The target was a bacterial HTH hxlR-type domain-containing protein: MAKRQHGSKEHPIVELLDSLGRRWSLRIIWELQDGPVKFRALRKACDGVSPSVLNTRVRELRRLELIRKTDHGYALTSDGKSLAAHLVELDRWARRWRKRHPDT

The starting design was a 90-residue minibinder: SVKAREVEVLKSKITDDDDKEEFYGIFETNLNKLIALKASGEATPEAVRDVLAEFLADVALFSKDTKISESTIEKIIRKTLELFEELLNQ

In silico complex, binder last:
């Protein structure tokens, strides 16, 4: 299988969007903000997502070094915590956006 | 179906609910890859070997993350590989 080249002259944000733009990926980061969450609880937090889809998402997030597995469940790494902080800012933006466009 | 029944037997070997659902995710992910390969006519020995290697890698990581005994993990692997072989031979 041919190896895909990432980021040589491209913007790293585009690489992250290709990975993190999949359904549930950023939601998982969001749900882990307050500490470790076990697989079953994470499934429930992600609207009952199938085990296979969740498995795929957490494998990718582990490969990206944004989450890790602990004895207490999945947890954010230091990079994952940094990303989650940006999601908090995006949440604040989304709340303002929704107030301006309540029927969107 | 036979797949649903066999999965329930595999899950019965795991007592922790989080471990059950996590293993089911691993099983279903790799089963779906094999189904897709067979449906597309791309179930070459090399492609199948790659999926099985991914399955075994996933189970190895799962085993390190759980308290399930090695003997139970071996039984789960053996039964799962039997199910995958049956699928490929249909």
């Amino acid at each position: 299988m041919a190896k895909r080249q990432h980021g040589s002259k491209e913007h790293p944000i585009v690489e992250l969007l290709d990975s993190l733009g999949r359904r549930w990926s950023l939601r998982i980061i969001w749900e882990l903000q307050d500490g470790p969450v076990k697989f079953r609880a994470l499934r429930k937090a992600c609207d009952g997502v199938s085990p296979s889809v969740l498995n795929t998402r957490v494998r990718e997030l582990r490969r990206l070094e944004l989450i890790r597995k602990t004895d207490h469940g999945y947890a954010l790494t230091s990079d994952g915590k940094s990303l989650a902080a940006h999601l908090v800012e995006l949440d604040r933006w989304a709340r303002r956006w929704r107030k301006r466009h309540p029927d969107t | 179906s036979v797949k649903a029944r066999e999965v329930e037997v595999l899950k019965s070997k795991i007592t922790d609910d989080d471990d059950k659902e996590e293993f089911y995710g691993i099983f279903e992910t790799n089963l779906n890859k094999l189904i897709a390969l067979k449906a597309s006519g791309e179930a070459t020995p090399e492609a199948v070997r790659d999926v099985l290697a991914e399955f075994l890698a996933d189970v190895a990581l799962f085993s390190k993350d759980t308290k399930i005994s090695e003997s139970t993990i071996e039984k789960i692997i053996r039964k799962t590989l039997e199910l995958f072989e049956e699928l490929l031979n249909q």

The site was rich in basic side chains. On the binder's second helix, D17, D18, E21 and E22 met target K38, F39, R40, R43, K69 and Y74, while Y24, E28 and T29 lay against target P51 and S52. On its third helix, D58, L61 and D65 faced target R59, R62 and K69.

All structures and binding outcomes here were computed, not measured in experiments. Each variant was built from, and compared with, the best design so far, called the reference.

## Variant 1: S69K

The S69K edit left the modelled interface essentially unchanged. Neither serine nor lysine made a lasting target contact from this binder loop, and the edit was not kept.

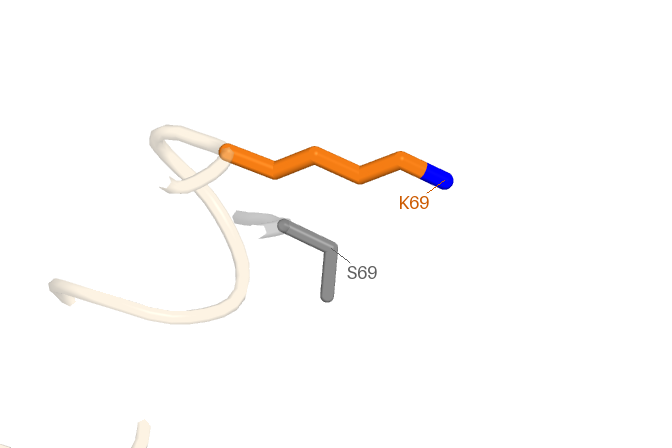
Binder edit S69K, with no target residue near enough to draw; close-ups show old side chains in gray, new ones in orange and target residues in blue. These views use one predicted model apiece and draw its polar contacts as dashes; the text counts only contacts that most of the models share.

## Variant 2: E21Q and T29S

The predicted effect of E21Q with T29S was negative. In the reference, binder E21 formed salt bridges with target R40 and R43, and binder T29 hydrogen-bonded to the backbone of target S52. The variant could not be placed reliably. Losing the glutamate's charge was a plausible cause, though neither edit was tested alone.

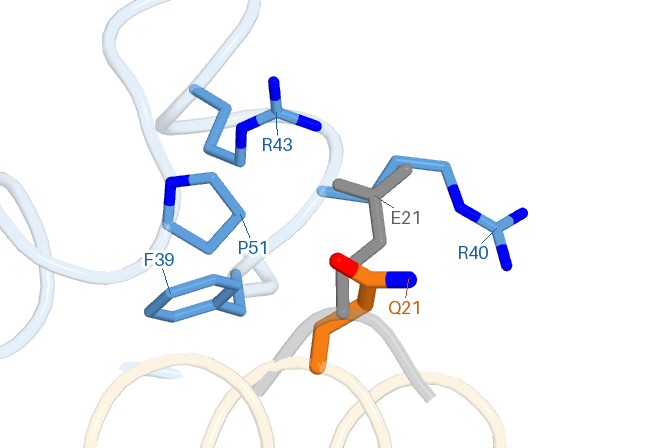
Binder edit E21Q with target F39, R40, R43 and P51.

## Variant 3: T29Q and A57P

Together, T29Q and A57P were predicted to be neutral, and neither was retained. Binder Q29 still rested against target S52 but hydrogen-bonded to target T56 instead, while P57, in the third helix, grazed target R59. A backbone hydrogen bond also appeared between binder E22 and target N55, so gains may have balanced losses.

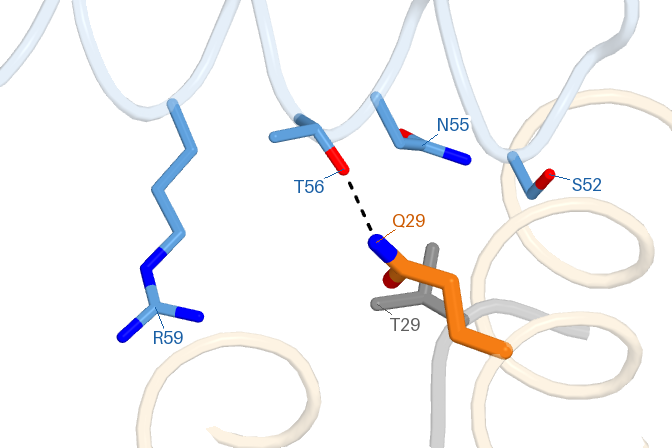
Binder edit T29Q with target S52, N55, T56 and R59.

## Variant 4: T15S and D58Q

The pair T15S and D58Q was predicted to stabilize the complex, and both entered the reference. Binder Q58 gave up the aspartate's salt bridge to target R59, but stayed against that arginine and hydrogen-bonded to target N55. Binder E28 also gained a bond to the backbone of target S52. Loop position 15 had no stable contact before or after, so the longer amide at 58 offered the likelier explanation, although it was not isolated.

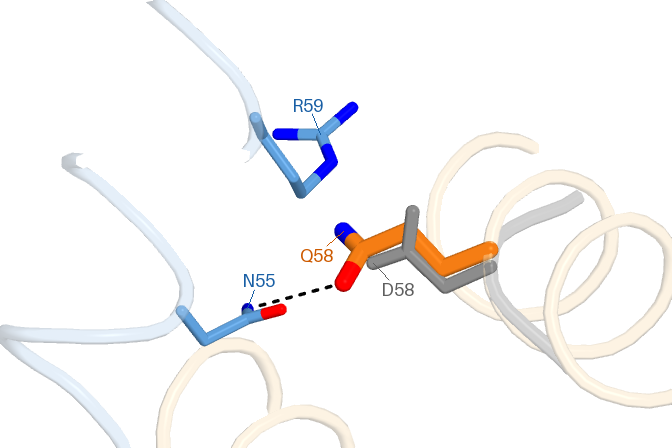
Binder edit D58Q with target N55 and R59.

## Variant 5: E28N

With E28N, the modelled interface deteriorated. Binder E28 had hydrogen-bonded to both the backbone and side chain of target S52, whereas asparagine merely leaned against that residue. The shorter, neutral side chain probably lacked the reach or acceptor strength to hold those bonds.

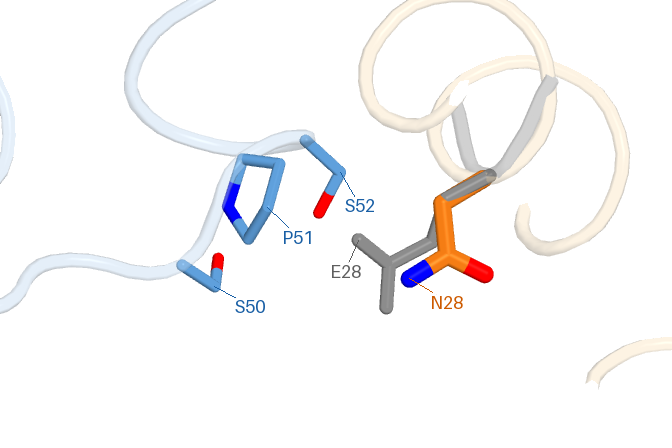
Binder edit E28N with target S50, P51 and S52.

## Variant 6: E54D

E54D made no appreciable difference to the prediction and was set aside. Either acid at this third-helix position formed a salt bridge with target R59, whose flexible side chain could presumably accommodate a shorter partner.

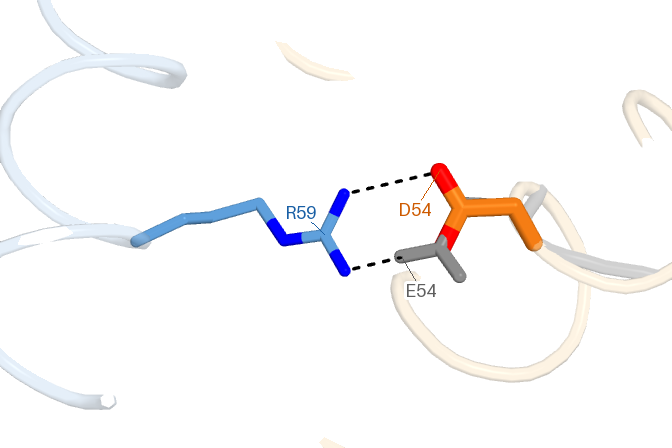
Binder edit E54D with target R59.

## Variant 7: D18N and E21R

Combining D18N with E21R was predicted to destabilize the complex severely. Binder D18 had lain against target K38 and R40 and hydrogen-bonded to the R40 backbone, while binder E21 paired with target R40 and R43. No dependable binding geometry emerged for the variant. Removing acids and bringing an arginine to this basic patch probably turned attraction into repulsion.

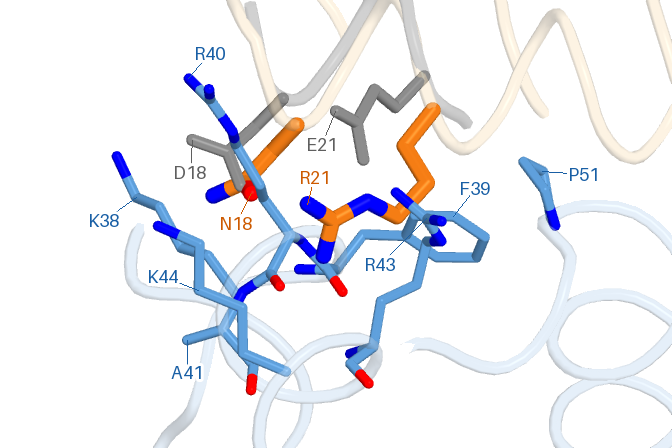
Binder edits E21R and D18N, overlaid on the earlier design's pose, with target K38, F39, R40 and R43 among the residues drawn.

## Variant 8: G25L and T29Q

G25L and T29Q had a strongly negative predicted effect, leaving the binder's placement uncertain. In the reference, second-helix G25 just brushed target P51, S52 and N55, and binder T29 hydrogen-bonded to the latter two. Since T29Q had been tolerated in variant 3, albeit in another background, suspicion fell on leucine crowding a spot where glycine let the helix approach closely.

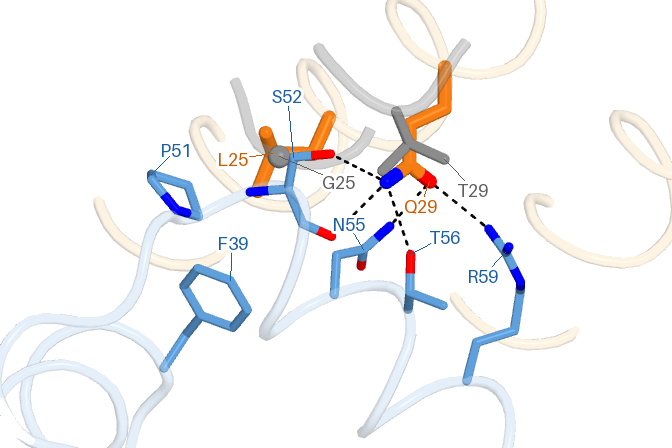
Binder edits T29Q and G25L with target F39, P51, S52, N55, T56 and R59.

## Variant 9: A53D and L61E

With A53D and L61E, the modelled interface improved, and both third-helix edits were carried forward. Binder L61 had simply rested on target R62. Glutamate preserved that contact and added salt bridges to target R59 and R62, a likely source of the gain. Binder position 53 made no persistent contact, though its new charge could have contributed at a distance.

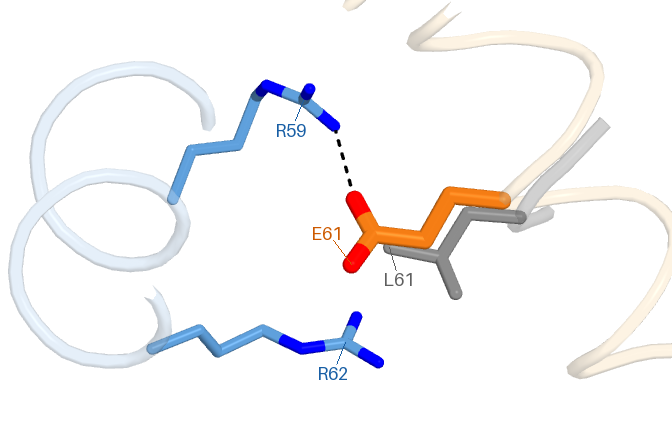
Binder edit L61E with target R59 and R62.

## Variant 10: D18L and E54Y

The modelled interface deteriorated sharply under D18L and E54Y, and no trustworthy arrangement was found. Leucine could not reproduce the side-chain hydrogen bond expected between binder D18 and the backbone of target R40, nor could tyrosine replace the salt bridge from binder E54 to target R59. Either loss might have been responsible.

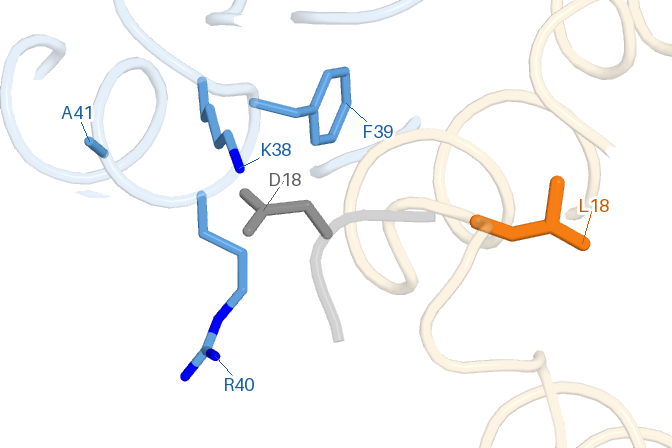
Binder edit D18L, overlaid on the earlier design's pose, with target K38, F39, R40 and A41.

## Variant 11: E22D

E22D alone was predicted to destabilize the complex greatly. Binder E22 had nestled against target F39 and Y74, hydrogen-bonding to the tyrosine and forming a salt bridge with target K69. The variant's own contacts could not be established. Because aspartate kept the charge but was one methylene shorter, reach appeared to be critical here.

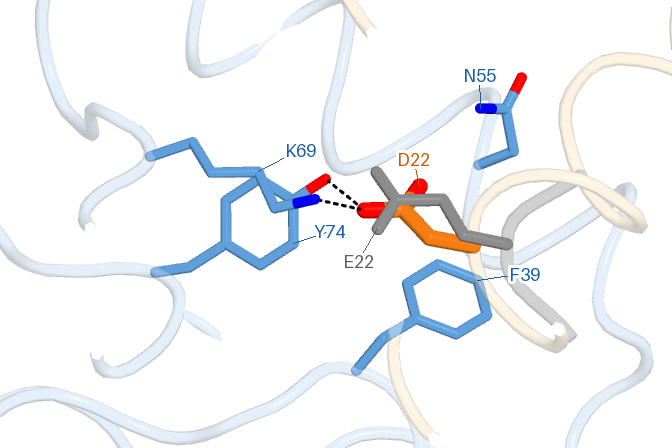
Binder edit E22D with target F39, N55, K69 and Y74.

## Variant 12: N32D

For N32D, the predicted effect was negative. Both side chains at this second-helix position only skimmed target S52, so the contacts did not explain the result.

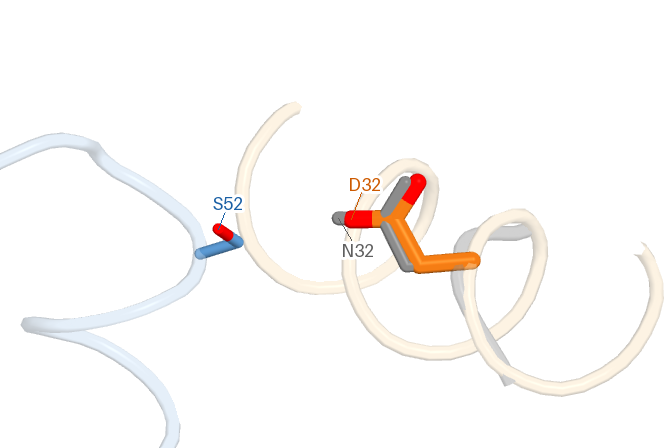
Binder edit N32D with target S52.

## Variant 13: I26Y and Q58M

I26Y with Q58M was predicted to destabilize the complex. Binder Y26 pressed against target N55 and R59, where isoleucine had scarcely reached N55. Binder M58 stayed on R59 but lacked glutamine's hydrogen bond to N55, and binder T29 lost its bonds to target N55 and the S52 backbone. The added bulk apparently did not repay the disrupted polar network.

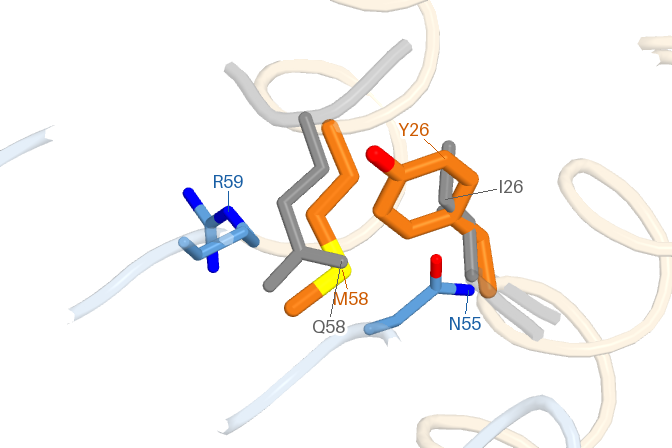
Binder edits Q58M and I26Y with target N55 and R59.

## Variant 14: E21S

The single edit E21S had a large negative predicted effect. Serine remained in contact with target F39 and R40, but the salt bridges to target R40 and R43 disappeared. This suggested that charge pairing was the main contribution of binder E21, consistent with variants 2 and 7.

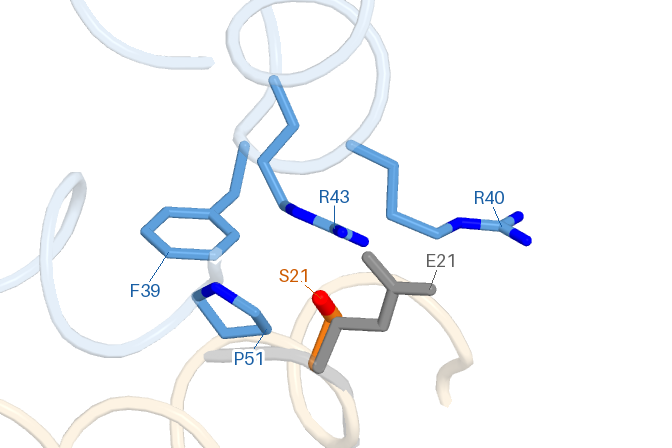
Binder edit E21S with target F39, R40, R43 and P51.

## Variant 15: T29N and E61Y

After T29N and E61Y, the modelled interface deteriorated markedly. Binder N29 touched target S52 without threonine's hydrogen bonds. Binder Y61 lay against target R62 and K69 and bonded to the K69 backbone, but forfeited the salt bridges to target R59 and R62. Elsewhere, binder D17 lost its packing against target R40, binder E28 its bond to the target S52 backbone, and binder D65 its salt bridge to target R62. Such scattered losses suggested a shifted fit, attributable to neither edit alone.

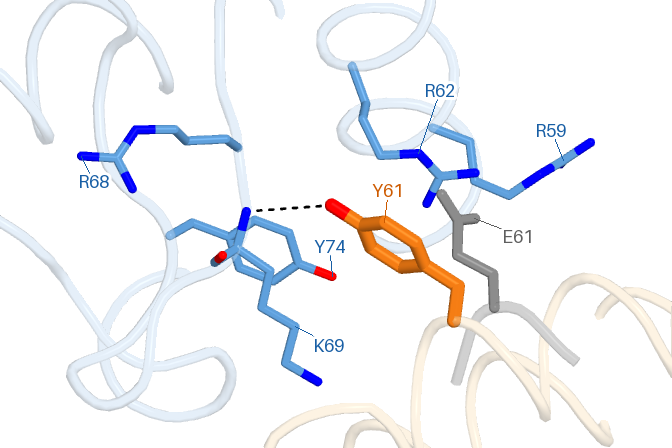
Binder edit E61Y with target R59, R62, R68, K69 and Y74.

## Variant 16: S69K

On the current reference, S69K had a positive predicted effect and was kept. As in variant 1, neither residue in this binder loop engaged the target steadily. The contacts did not explain why a previously neutral edit now helped.

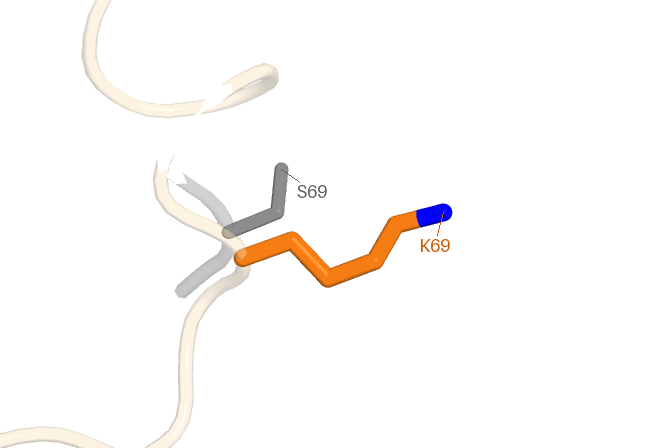
Binder edit S69K, with no target residue close enough to be shown.

## What the predictions favored

The best design, variant 16, carried T15S, A53D, D58Q, L61E and S69K: SVKAREVEVLKSKISDDDDKEEFYGIFETNLNKLIALKASGEATPEAVRDVLDEFLAQVAEFSKDTKIKESTIEKIIRKTLELFEELLNQ

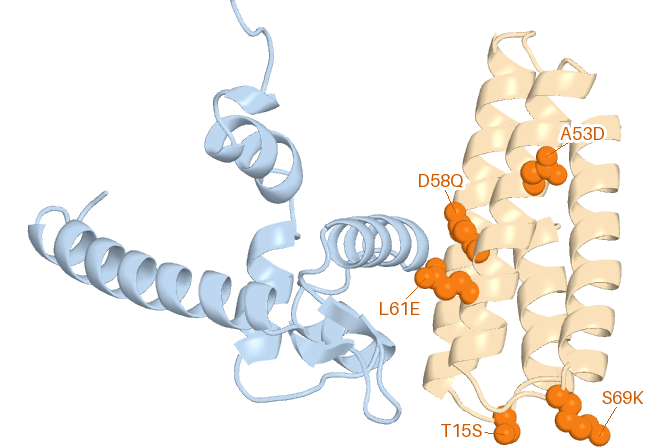
The whole final complex, with the target in pale blue, the binder in pale orange and side chains differing from the start as orange spheres.

This design had a confidently modelled interface, predicted to be far better than the starting one. Of its edits, only those at 58 and 61 made steady target contacts.

The predictions favored well-placed acids facing the target's basic residues. Binder position 21 called for glutamate to pair with target R40 and R43, accompanied by binder D17 and D18 around R40. Position 22 needed glutamate, apparently for its reach to target K69 and Y74. On the third helix, E61 and D65 engaged target R62, with E61 also reaching R59, while position 54 accepted either acid.

Between these charged patches, the favored designs offered hydrogen-bonding partners to target S52 and N55: glutamate at binder 28, threonine at 29 and glutamine at 58, with glycine retained at 25. Extra negative charge was not always useful, as N32D showed. The predictions argued against removing the acid at 21 or 28 and against shortening it at 22. On the less certain evidence of paired edits, they also argued against replacing D18, adding bulk at 25 or 26, and trading the polar contacts at 54, 58 or 61 for hydrophobic or aromatic side chains.